User: The target is a TetR family regulatory protein from Bacillales.

Target sequence: MLQEERKKELKKQIFFTSIKLFKEYGYDNVTVEKIASSCGIAKGTFFNYFPKKEHVLLYLGSSQNEYLQEVTQKYKDVKMKQRILFIFKELLFIYLENSDLLKLTLSETIRSALKDESRNIDLFKETMTTLIEEAKINKTINTRFDSKYNCLCSCRNLF

Starting minibinder: MSVEELSEDELAEAFLLFLIDEIARAFGFSPEETRSLRAFLRRAKNGAPRAEIDEFFERLAAQ

Backbone model:
């Protein structure tokens, strides 16, 4: 296995172990020491991949954005209304499966975006904008919906 | 109220309600369809089984 492949596998192991522990014990009750010990690594090795415990939440958000991109490529065989509803259902399942962690991830995503430390919210906006533009091109939705201005409401600072 | 003043739960719910409203506007959902989707979000948050969620979206998509 190439050195870069080993690094990617270790980062995934640390990530999944962290998420499992966060779900089992609660985010605030899990230390980096507990994560590292569960992975069989030194605490310093954890920090090589995640400078802070909170960065695991940003990585979770990044992984969910990648999944969303995959999901938006599904359902191309159905009418756009059905496709959007099924994509929203997938988002709802992500929320329900990870409700406590998703709330923390969203809070950390917003905080990190204000500091320019993460592109998670930008990537989400890009994915949703692309989907809406596809719907406009296919003339299957109301053309008054302007994807460029989809963030002018009270959630503007989220996007 | 600014985003920083919301609890994590309130923020997540506000985000999902925002998405529901954008979907409704984009696809011209009736007020009844929009209310149904919003009410179902609450049902799902309160522990609706996955099969019930799947059936709801199948029915809504068929309309």
């Amino acid at each position: 296995m190439l050195q870069e492949e080993r690094k990617k596998e270790l980062k995934k192991q640390i990530f999944f172990t962290s998420i499992k522990l966060f779900k089992e014990y609660g985010y605030d009750n899990v230390t980096v020491e507990k994560i590292a010990s569960s992975c069989g690594i030194a605490k310093g090795t954890f920090f090589n991949y995640f400078p802070k415990k909170e960065h695991v939440l940003l990585y979770l958000g990044s992984s969910q954005n990648e999944y969303l991109q995959e999901v938006t490529q599904k359902y191309k065989d159905v009418k756009m209304k059905q496709r959007i509803l099924f994509i929203f259902k997938e988002l709802l399942f992500i929320y329900l499966e990870n409700s406590d962690l998703l709330k923390l991830t969203l809070s950390e995503t917003i905080r990190s975006a204000l500091k320019d430390e993460s592109r998670n919210i930008d990537l989400f906006k890009e994915t949703m904008t692309t989907l809406i533009e596809e719907a406009k091109i296919n003339k299957t939705i109301n053309t008054r919906f302007d994807s460029k201005y989809n963030c002018l409401c009270s959630c503007r600072n989220l996007f | 109220m600014s985003v920083e003043e919301l609890s994590e739960d309130e923020l997540a719910e506000a985000f999902l309600l925002f998405l529901i409203d954008e979907i409704a506007r984009a696809f011209g959902f009736s007020p009844e369809e929009t209310r149904s989707l919003r009410a179902f979000l609450r049902r799902a948050k309160n522990g609706a089984p996955r099969a019930e969620i799947d059936e709801f979206f199948e029915r809504l998509a068929a309309q």

Expert: All structures and effects on binding here are computed rather than measured, and they may be mistaken.

User: The first round is Val3Ala, in a binder loop that only grazes target Ile110. What happens?

Expert: The mutation is predicted to be harmless. Ala3 makes no lasting contact, but there was probably little to lose. The starting design remains the reference.

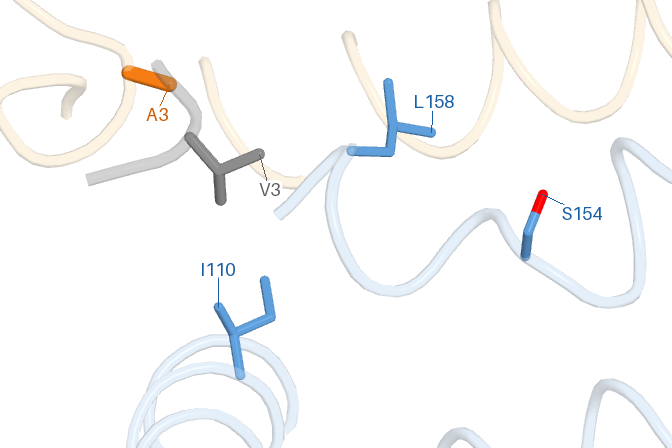
Val3Ala near target Ile110, Ser154 and Leu158, with the old side chain gray, the new one orange and target residues blue. Dashes in these pictures mark polar contacts in a single prediction; the discussion ignores those that don't recur across predictions.

User: What about Leu11Tyr/Phe27Tyr/Phe57Leu/Ala61Leu? In helix 1, Leu11 touches target Ser107 and Ile110, and Phe27 target Met80, Lys81, Ile84 and Ile141. In helix 3, Phe57 meets target Leu85, Phe88, Lys89 and Leu92, and Ala61 target Gln82 and Phe86.

Expert: This set scores below the reference and is dropped. The binder cannot be placed reliably, so contacts offer no explanation.

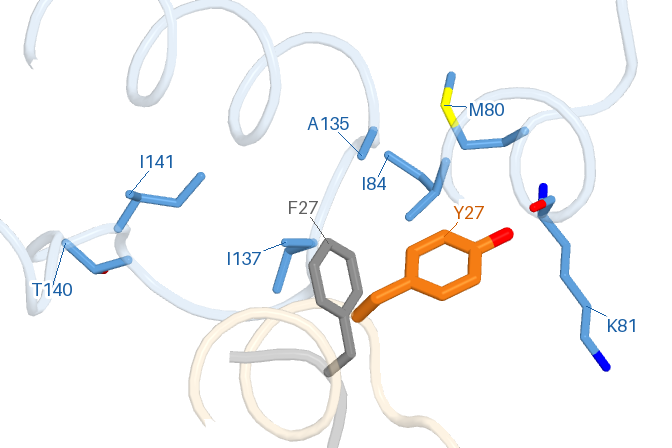
Phe27Tyr among target Met80, Lys81, Ile84 and Ile141.

User: And Phe57Trp/Ala61Glu, at those same helix 3 sites?

Expert: The pair is predicted to weaken binding greatly and is discarded. The placement is again uncertain. A larger ring may not fit, or a charge may sit poorly beside target Phe86.

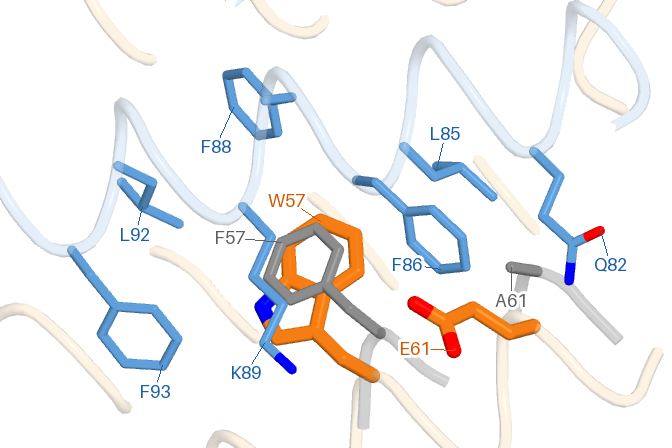
Phe57Trp/Ala61Glu with target Gln82, Leu85, Phe86, Phe88 and Leu92.

User: Glu4Tyr/Phe18Leu changes a loop residue and a helix 1 residue, neither in steady contact with the target. Does it matter?

Expert: It scores level with the reference, which stays. Tyr4 reaches target Leu114 and Leu18 target Ser154, while binder Glu58 leaves target Phe86. New contacts alone evidently guarantee no gain.

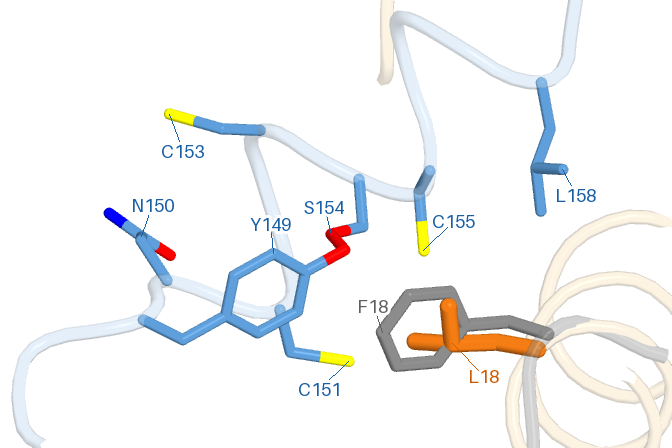
Phe18Leu near target Tyr149, Ser154 and Leu158.

User: How does Leu19Val fare? Leu19, in helix 1, lies against target Phe88 and Phe124.

Expert: It is predicted to be harmless, and is not adopted. The shorter valine keeps Phe88 but loses Phe124, while binder Arg25 gains target Phe145, perhaps an even trade.

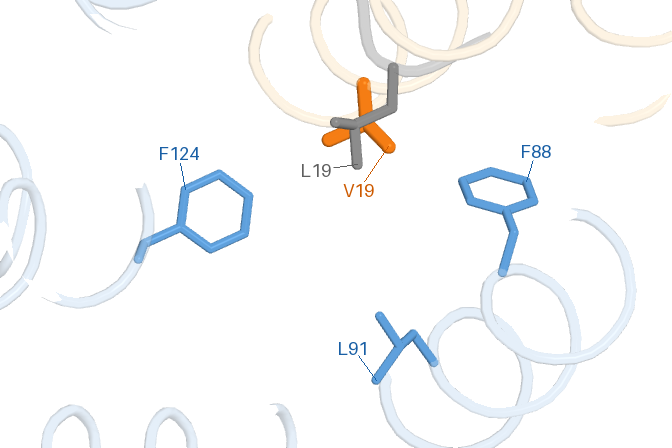
Leu19Val with target Phe88, Leu91 and Phe124.

User: Next is Ala14Arg/Phe18Tyr/Ile23Thr/Ala26Leu, all in helix 1. Ala14 and Phe18 lack steady contacts, Ile23 touches target Ile84 and Phe88, and Ala26 makes a backbone hydrogen bond with target Asn142.

Expert: This combination is predicted to strengthen binding and becomes the reference. Arg14 reaches target Phe159, Tyr18 target Leu152 and Leu158, and Leu26 target Ile132 and Tyr149. Thr23 keeps Phe88 and hydrogen-bonds to Tyr149. Helix 1 probably benefits from gripping the target's C-terminal stretch, though no single mutation can be credited.

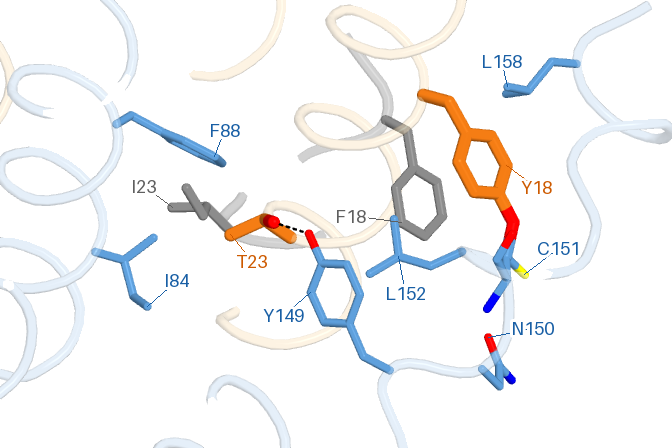
Phe18Tyr/Ile23Thr with target Phe88, Tyr149, Leu152 and Leu158.

User: What of Met1Asn/Lys45Leu? Met1 brushes target Phe159, and Lys45, in helix 2, lightly touches target Tyr95 and Leu96.

Expert: Superior by the score, this pair is carried forward. Asn1 has no stable partner, while Leu45 settles against Tyr95 and binder Asp54 gains target Phe93. Leucine plausibly suits that hydrophobic patch better than lysine, but its effect is not isolated.

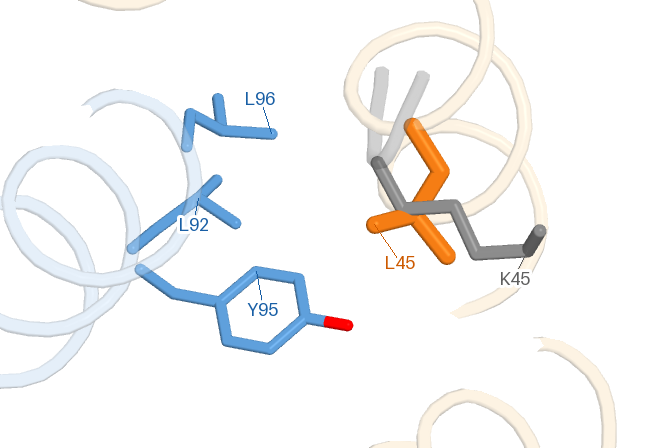
Lys45Leu beside target Leu92, Tyr95 and Leu96.

User: Consider Leu11Asp/Arg14Lys/Phe15Leu/Arg50Ala. Leu11 touches target Ser107, Ile110 and Phe159. Arg14 meets target Phe159 and hydrogen-bonds to the Leu158 backbone. Phe15 contacts target Leu106, Cys151 and Cys155. Arg50, in helix 3, touches target Phe93 and forms a salt bridge with Glu97.

Expert: These mutations are predicted to be harmful and are left behind. Asp11, Lys14 and Leu15 all disengage, and Ala50 keeps Phe93 without the salt bridge. Loosening this end of helix 1 is a likely cause.

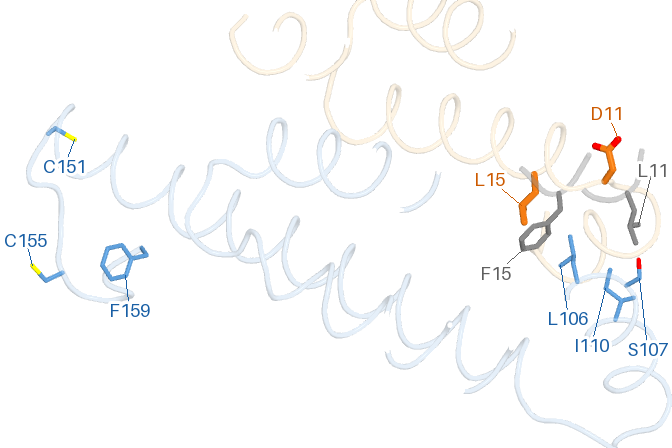
Leu11Asp/Phe15Leu with target Leu106, Ile110, Cys155 and Phe159.

User: And Leu11Asp/Thr23Ser/Arg25Tyr/Glu33Ser? Leu11 and Thr23 sit as before, Arg25 skims target Phe145, and Glu33, in helix 2, forms a salt bridge with target Lys81.

Expert: The result is inferior by the score, so the reference holds. Tyr25 rests on Phe145, but Asp11 detaches, Ser23 lacks the hydrogen bond to target Tyr149, and Ser33 hardly reaches Lys81. Aspartate is probably a poor partner for target Ile110 and Phe159, though the other losses may contribute.

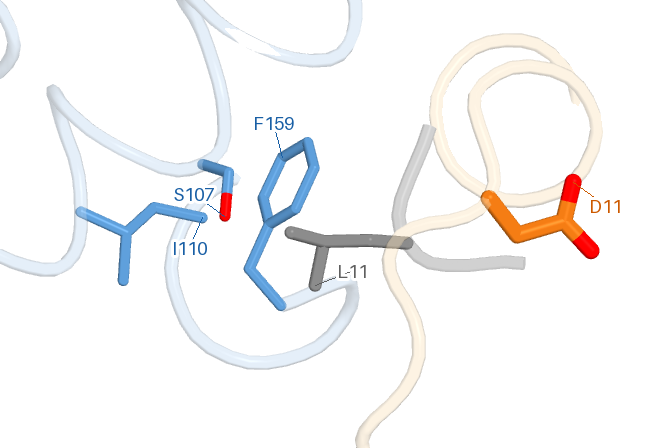
Leu11Asp near target Ser107, Ile110 and Phe159.

User: What does Asp9Glu/Leu11Glu/Ala12Ile/Ala61Leu do? Asp9 pairs with target Lys103, Leu11 lies by target Ile110 and Phe159, and Ala12 touches target Tyr95. Ala61 meets target Phe86 and Gln82, with a backbone hydrogen bond to the latter.

Expert: It scores far below the reference and is rejected. The binder shifts. Glu9 keeps the salt bridge and Ile12 keeps Tyr95, but Glu11 only grazes target Ile121 and Lys125. Leu61 adds target Leu85 and loses the hydrogen bond. Charge at 11 or bulk at 12 and 61 could be displacing the binder.

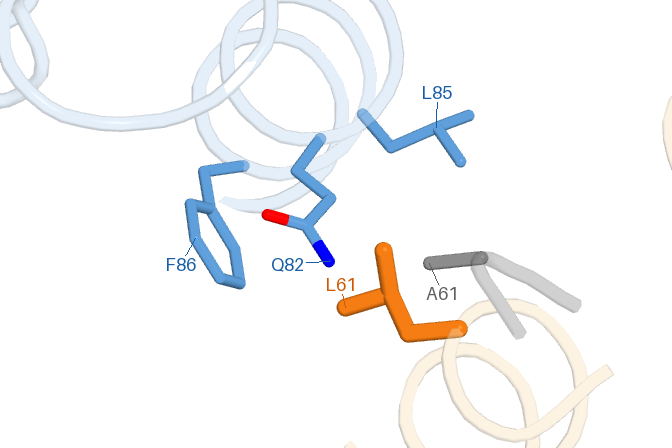
Ala61Leu with target Gln82, Leu85 and Phe86.

User: This round applies Leu19Val to the current reference, where Leu19 touches target Phe124 and Tyr149. What is the outcome?

Expert: It is predicted to strengthen binding greatly, and becomes the reference. Val19 contacts target Phe88 and Phe124, binder Tyr18 gains target Tyr149 and Cys155, and binder Arg14 moves from target Phe159 to Leu158. The smaller side chain may let Tyr149 settle against Tyr18. That tyrosine was absent when the same mutation made no difference, so the benefit seems to depend on its surroundings.

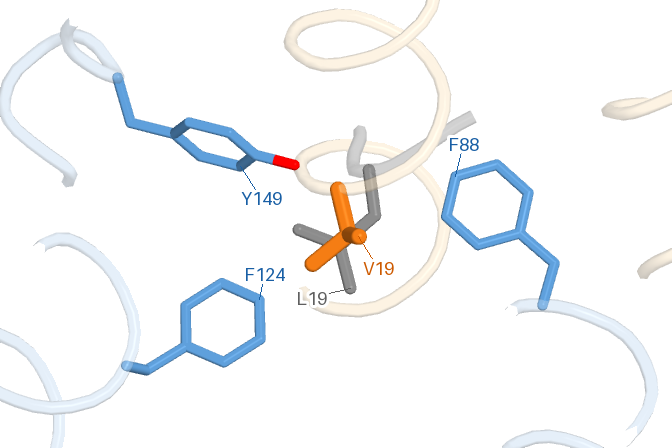
Leu19Val with target Phe88, Phe124 and Tyr149.

User: How about Phe15Tyr/Val19Glu? Phe15 now lies among target Leu106, Ile121, Phe124 and Leu152, with Val19 on target Phe88 and Phe124.

Expert: A large weakening of binding is predicted, and the pair is dropped. Tyr15 hydrogen-bonds to target Asp122 and Glu19 to target Tyr149, but Glu19 loses Phe88, and binder Tyr18 loses Tyr149 and Leu152. The new bonds probably cannot repay putting polar groups into a hydrophobic site.

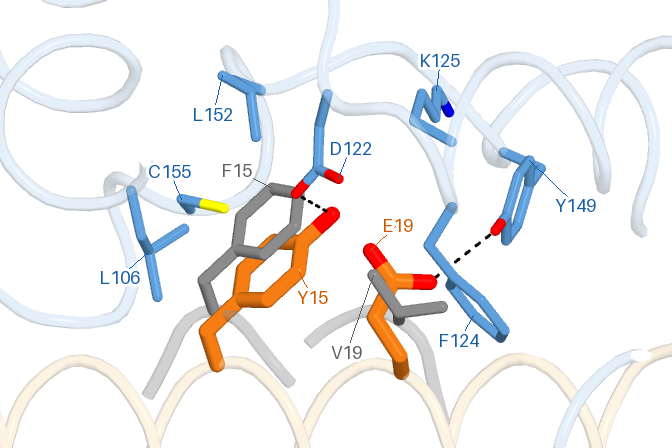
Phe15Tyr/Val19Glu with target Leu106, Asp122, Phe124 and Tyr149.

User: Asn1Asp/Glu33Leu alters a residue brushing target Phe159 and the one paired with target Lys81. What follows?

Expert: It is predicted to be harmless, and the reference is unchanged. Asp1 has no steady contact, Leu33 only skims Lys81, and binder Phe29 loses target Lys81 and Leu85. The salt bridge appears dispensable.

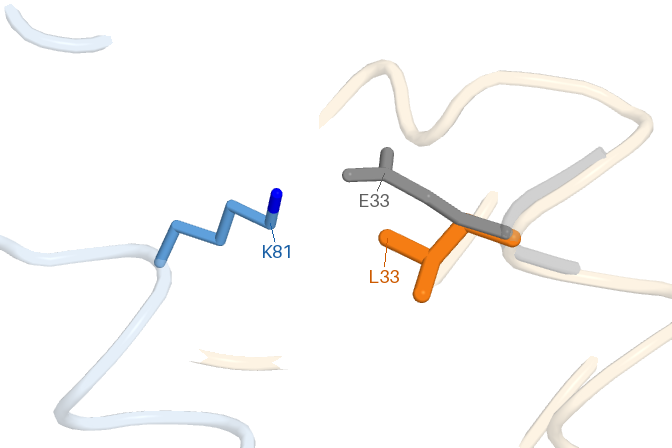
Glu33Leu beside target Lys81.

User: And Glu8Trp/Glu22His, in helix 1? Glu8 touches target Lys103 and Leu104. Glu22 lies against target Tyr149 and hydrogen-bonds to Asn150, including its backbone.

Expert: This pair is far inferior by the score and is not kept. Trp8 contacts target Ser107 instead, His22 retains only Tyr149, and binder Tyr18 loses target Tyr149 and Leu152. Losing the bonds to Asn150 may unsettle that loop, although the bulky tryptophan could also be responsible.

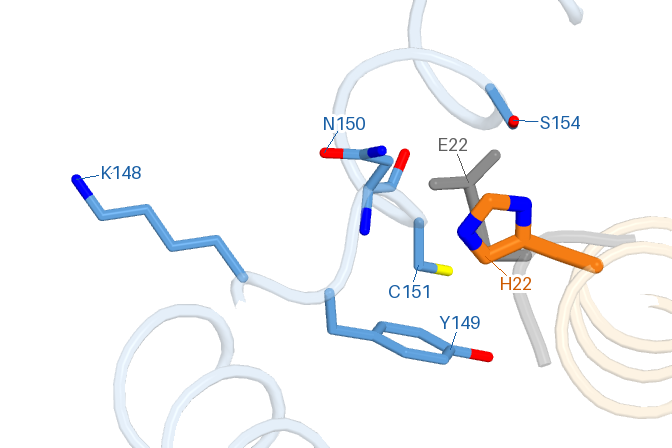
Glu22His with target Lys148, Tyr149 and Asn150.

User: What about Val19Met/Leu45Ser? Val19 touches target Phe88 and Phe124, and Leu45 target Tyr95.

Expert: It is predicted to be very harmful, so the reference stands. Met19 trades Phe88 for target Tyr149, echoing the earlier leucine, and binder Glu22 loses its bond to the target Asn150 backbone. Ser45 still reaches Tyr95, but binder Leu16 no longer does. Extra length at 19 and less hydrophobic surface at 45 are both plausible causes.

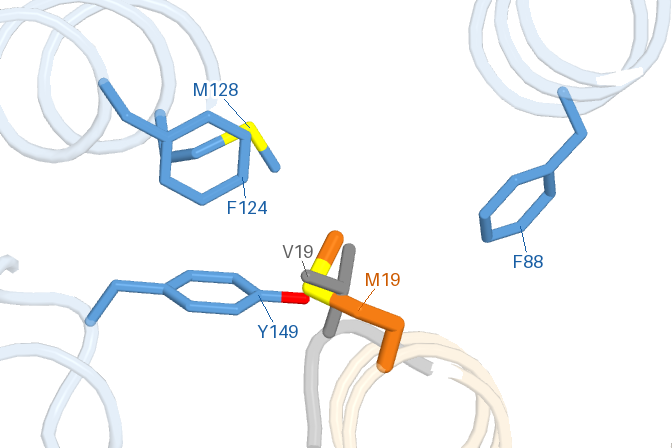
Val19Met with target Phe88, Phe124, Met128 and Tyr149.

User: Take Val3Gln/Ala12Tyr/Thr23Trp/Phe27Thr. Val3 now touches target Leu114 and Phe159, and Ala12 target Tyr95. Thr23 meets target Phe88 and hydrogen-bonds to Tyr149. Phe27 nestles among target Met80, Ile84, Leu131, Ile132, Ala135 and Ile141.

Expert: The set scores far below the reference and is discarded. Gln3 disengages, while Tyr12 adds target Lys103 and Leu106. Trp23 adds target Ile84, Ile87 and Met128 but loses the hydrogen bond, and Thr27 keeps only Ile84. The added bulk probably cannot compensate for vacating that pocket and releasing Tyr149.

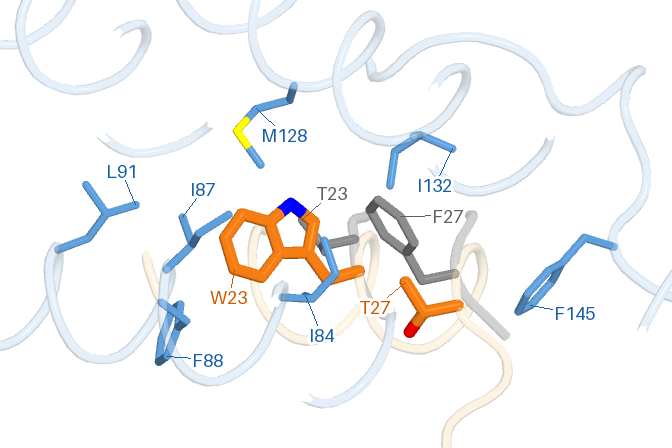
Thr23Trp/Phe27Thr with target Ile84, Phe88, Met128 and Ile132.

User: Which design is best overall, and what does this target want?

Expert: The best carries Met1Asn/Ala14Arg/Phe18Tyr/Leu19Val/Ile23Thr/Ala26Leu/Lys45Leu. It scores far above the start, with a confidently predicted interface.

Final sequence: NSVEELSEDELAERFLLYVIDETARLFGFSPEETRSLRAFLRRALNGAPRAEIDEFFERLAAQ

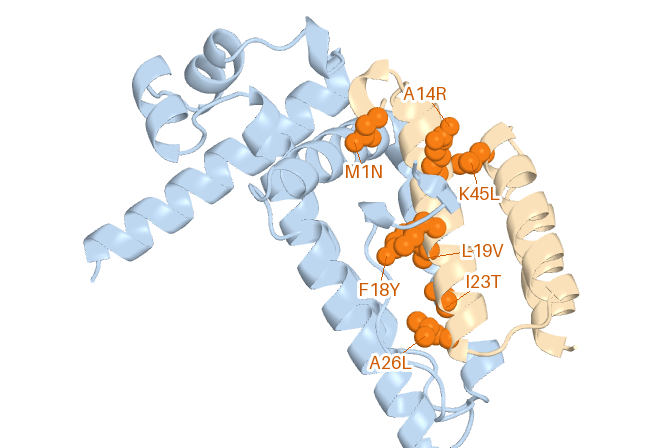
The final complex, with the target pale blue, the binder pale orange and side chains that differ from the start as orange spheres.

The predictions favor a hydrophobic face on binder helix 1: Leu11 against target Ile110, Phe15 by target Leu106 and Phe124, and Phe27 in the pocket around target Ile84 and Ile132. Position 19 does best with a compact valine on target Phe88 and Phe124, once its neighbors engage the target's C-terminal stretch. There, binder Tyr18, Glu22 and Thr23 hydrogen-bond to target Tyr149 or Asn150, binder Leu26 covers Tyr149, and binder Arg14 bonds to the target Leu158 backbone.

On the other helices, they favor a hydrophobic Leu45 at target Tyr95, an aromatic Phe57 among target Leu85, Phe88 and Leu92, and a small Ala61 by target Gln82 and Phe86. Binder positions 1 and 33 appear tolerant.

They disfavor acidic residues at binder positions 11 and 19, long side chains at 19, extra bulk at 12 and 61, a small residue at 27, and losing the hydrogen bonds at 22 and 23. These warnings come largely from combined mutations, so each is less certain alone.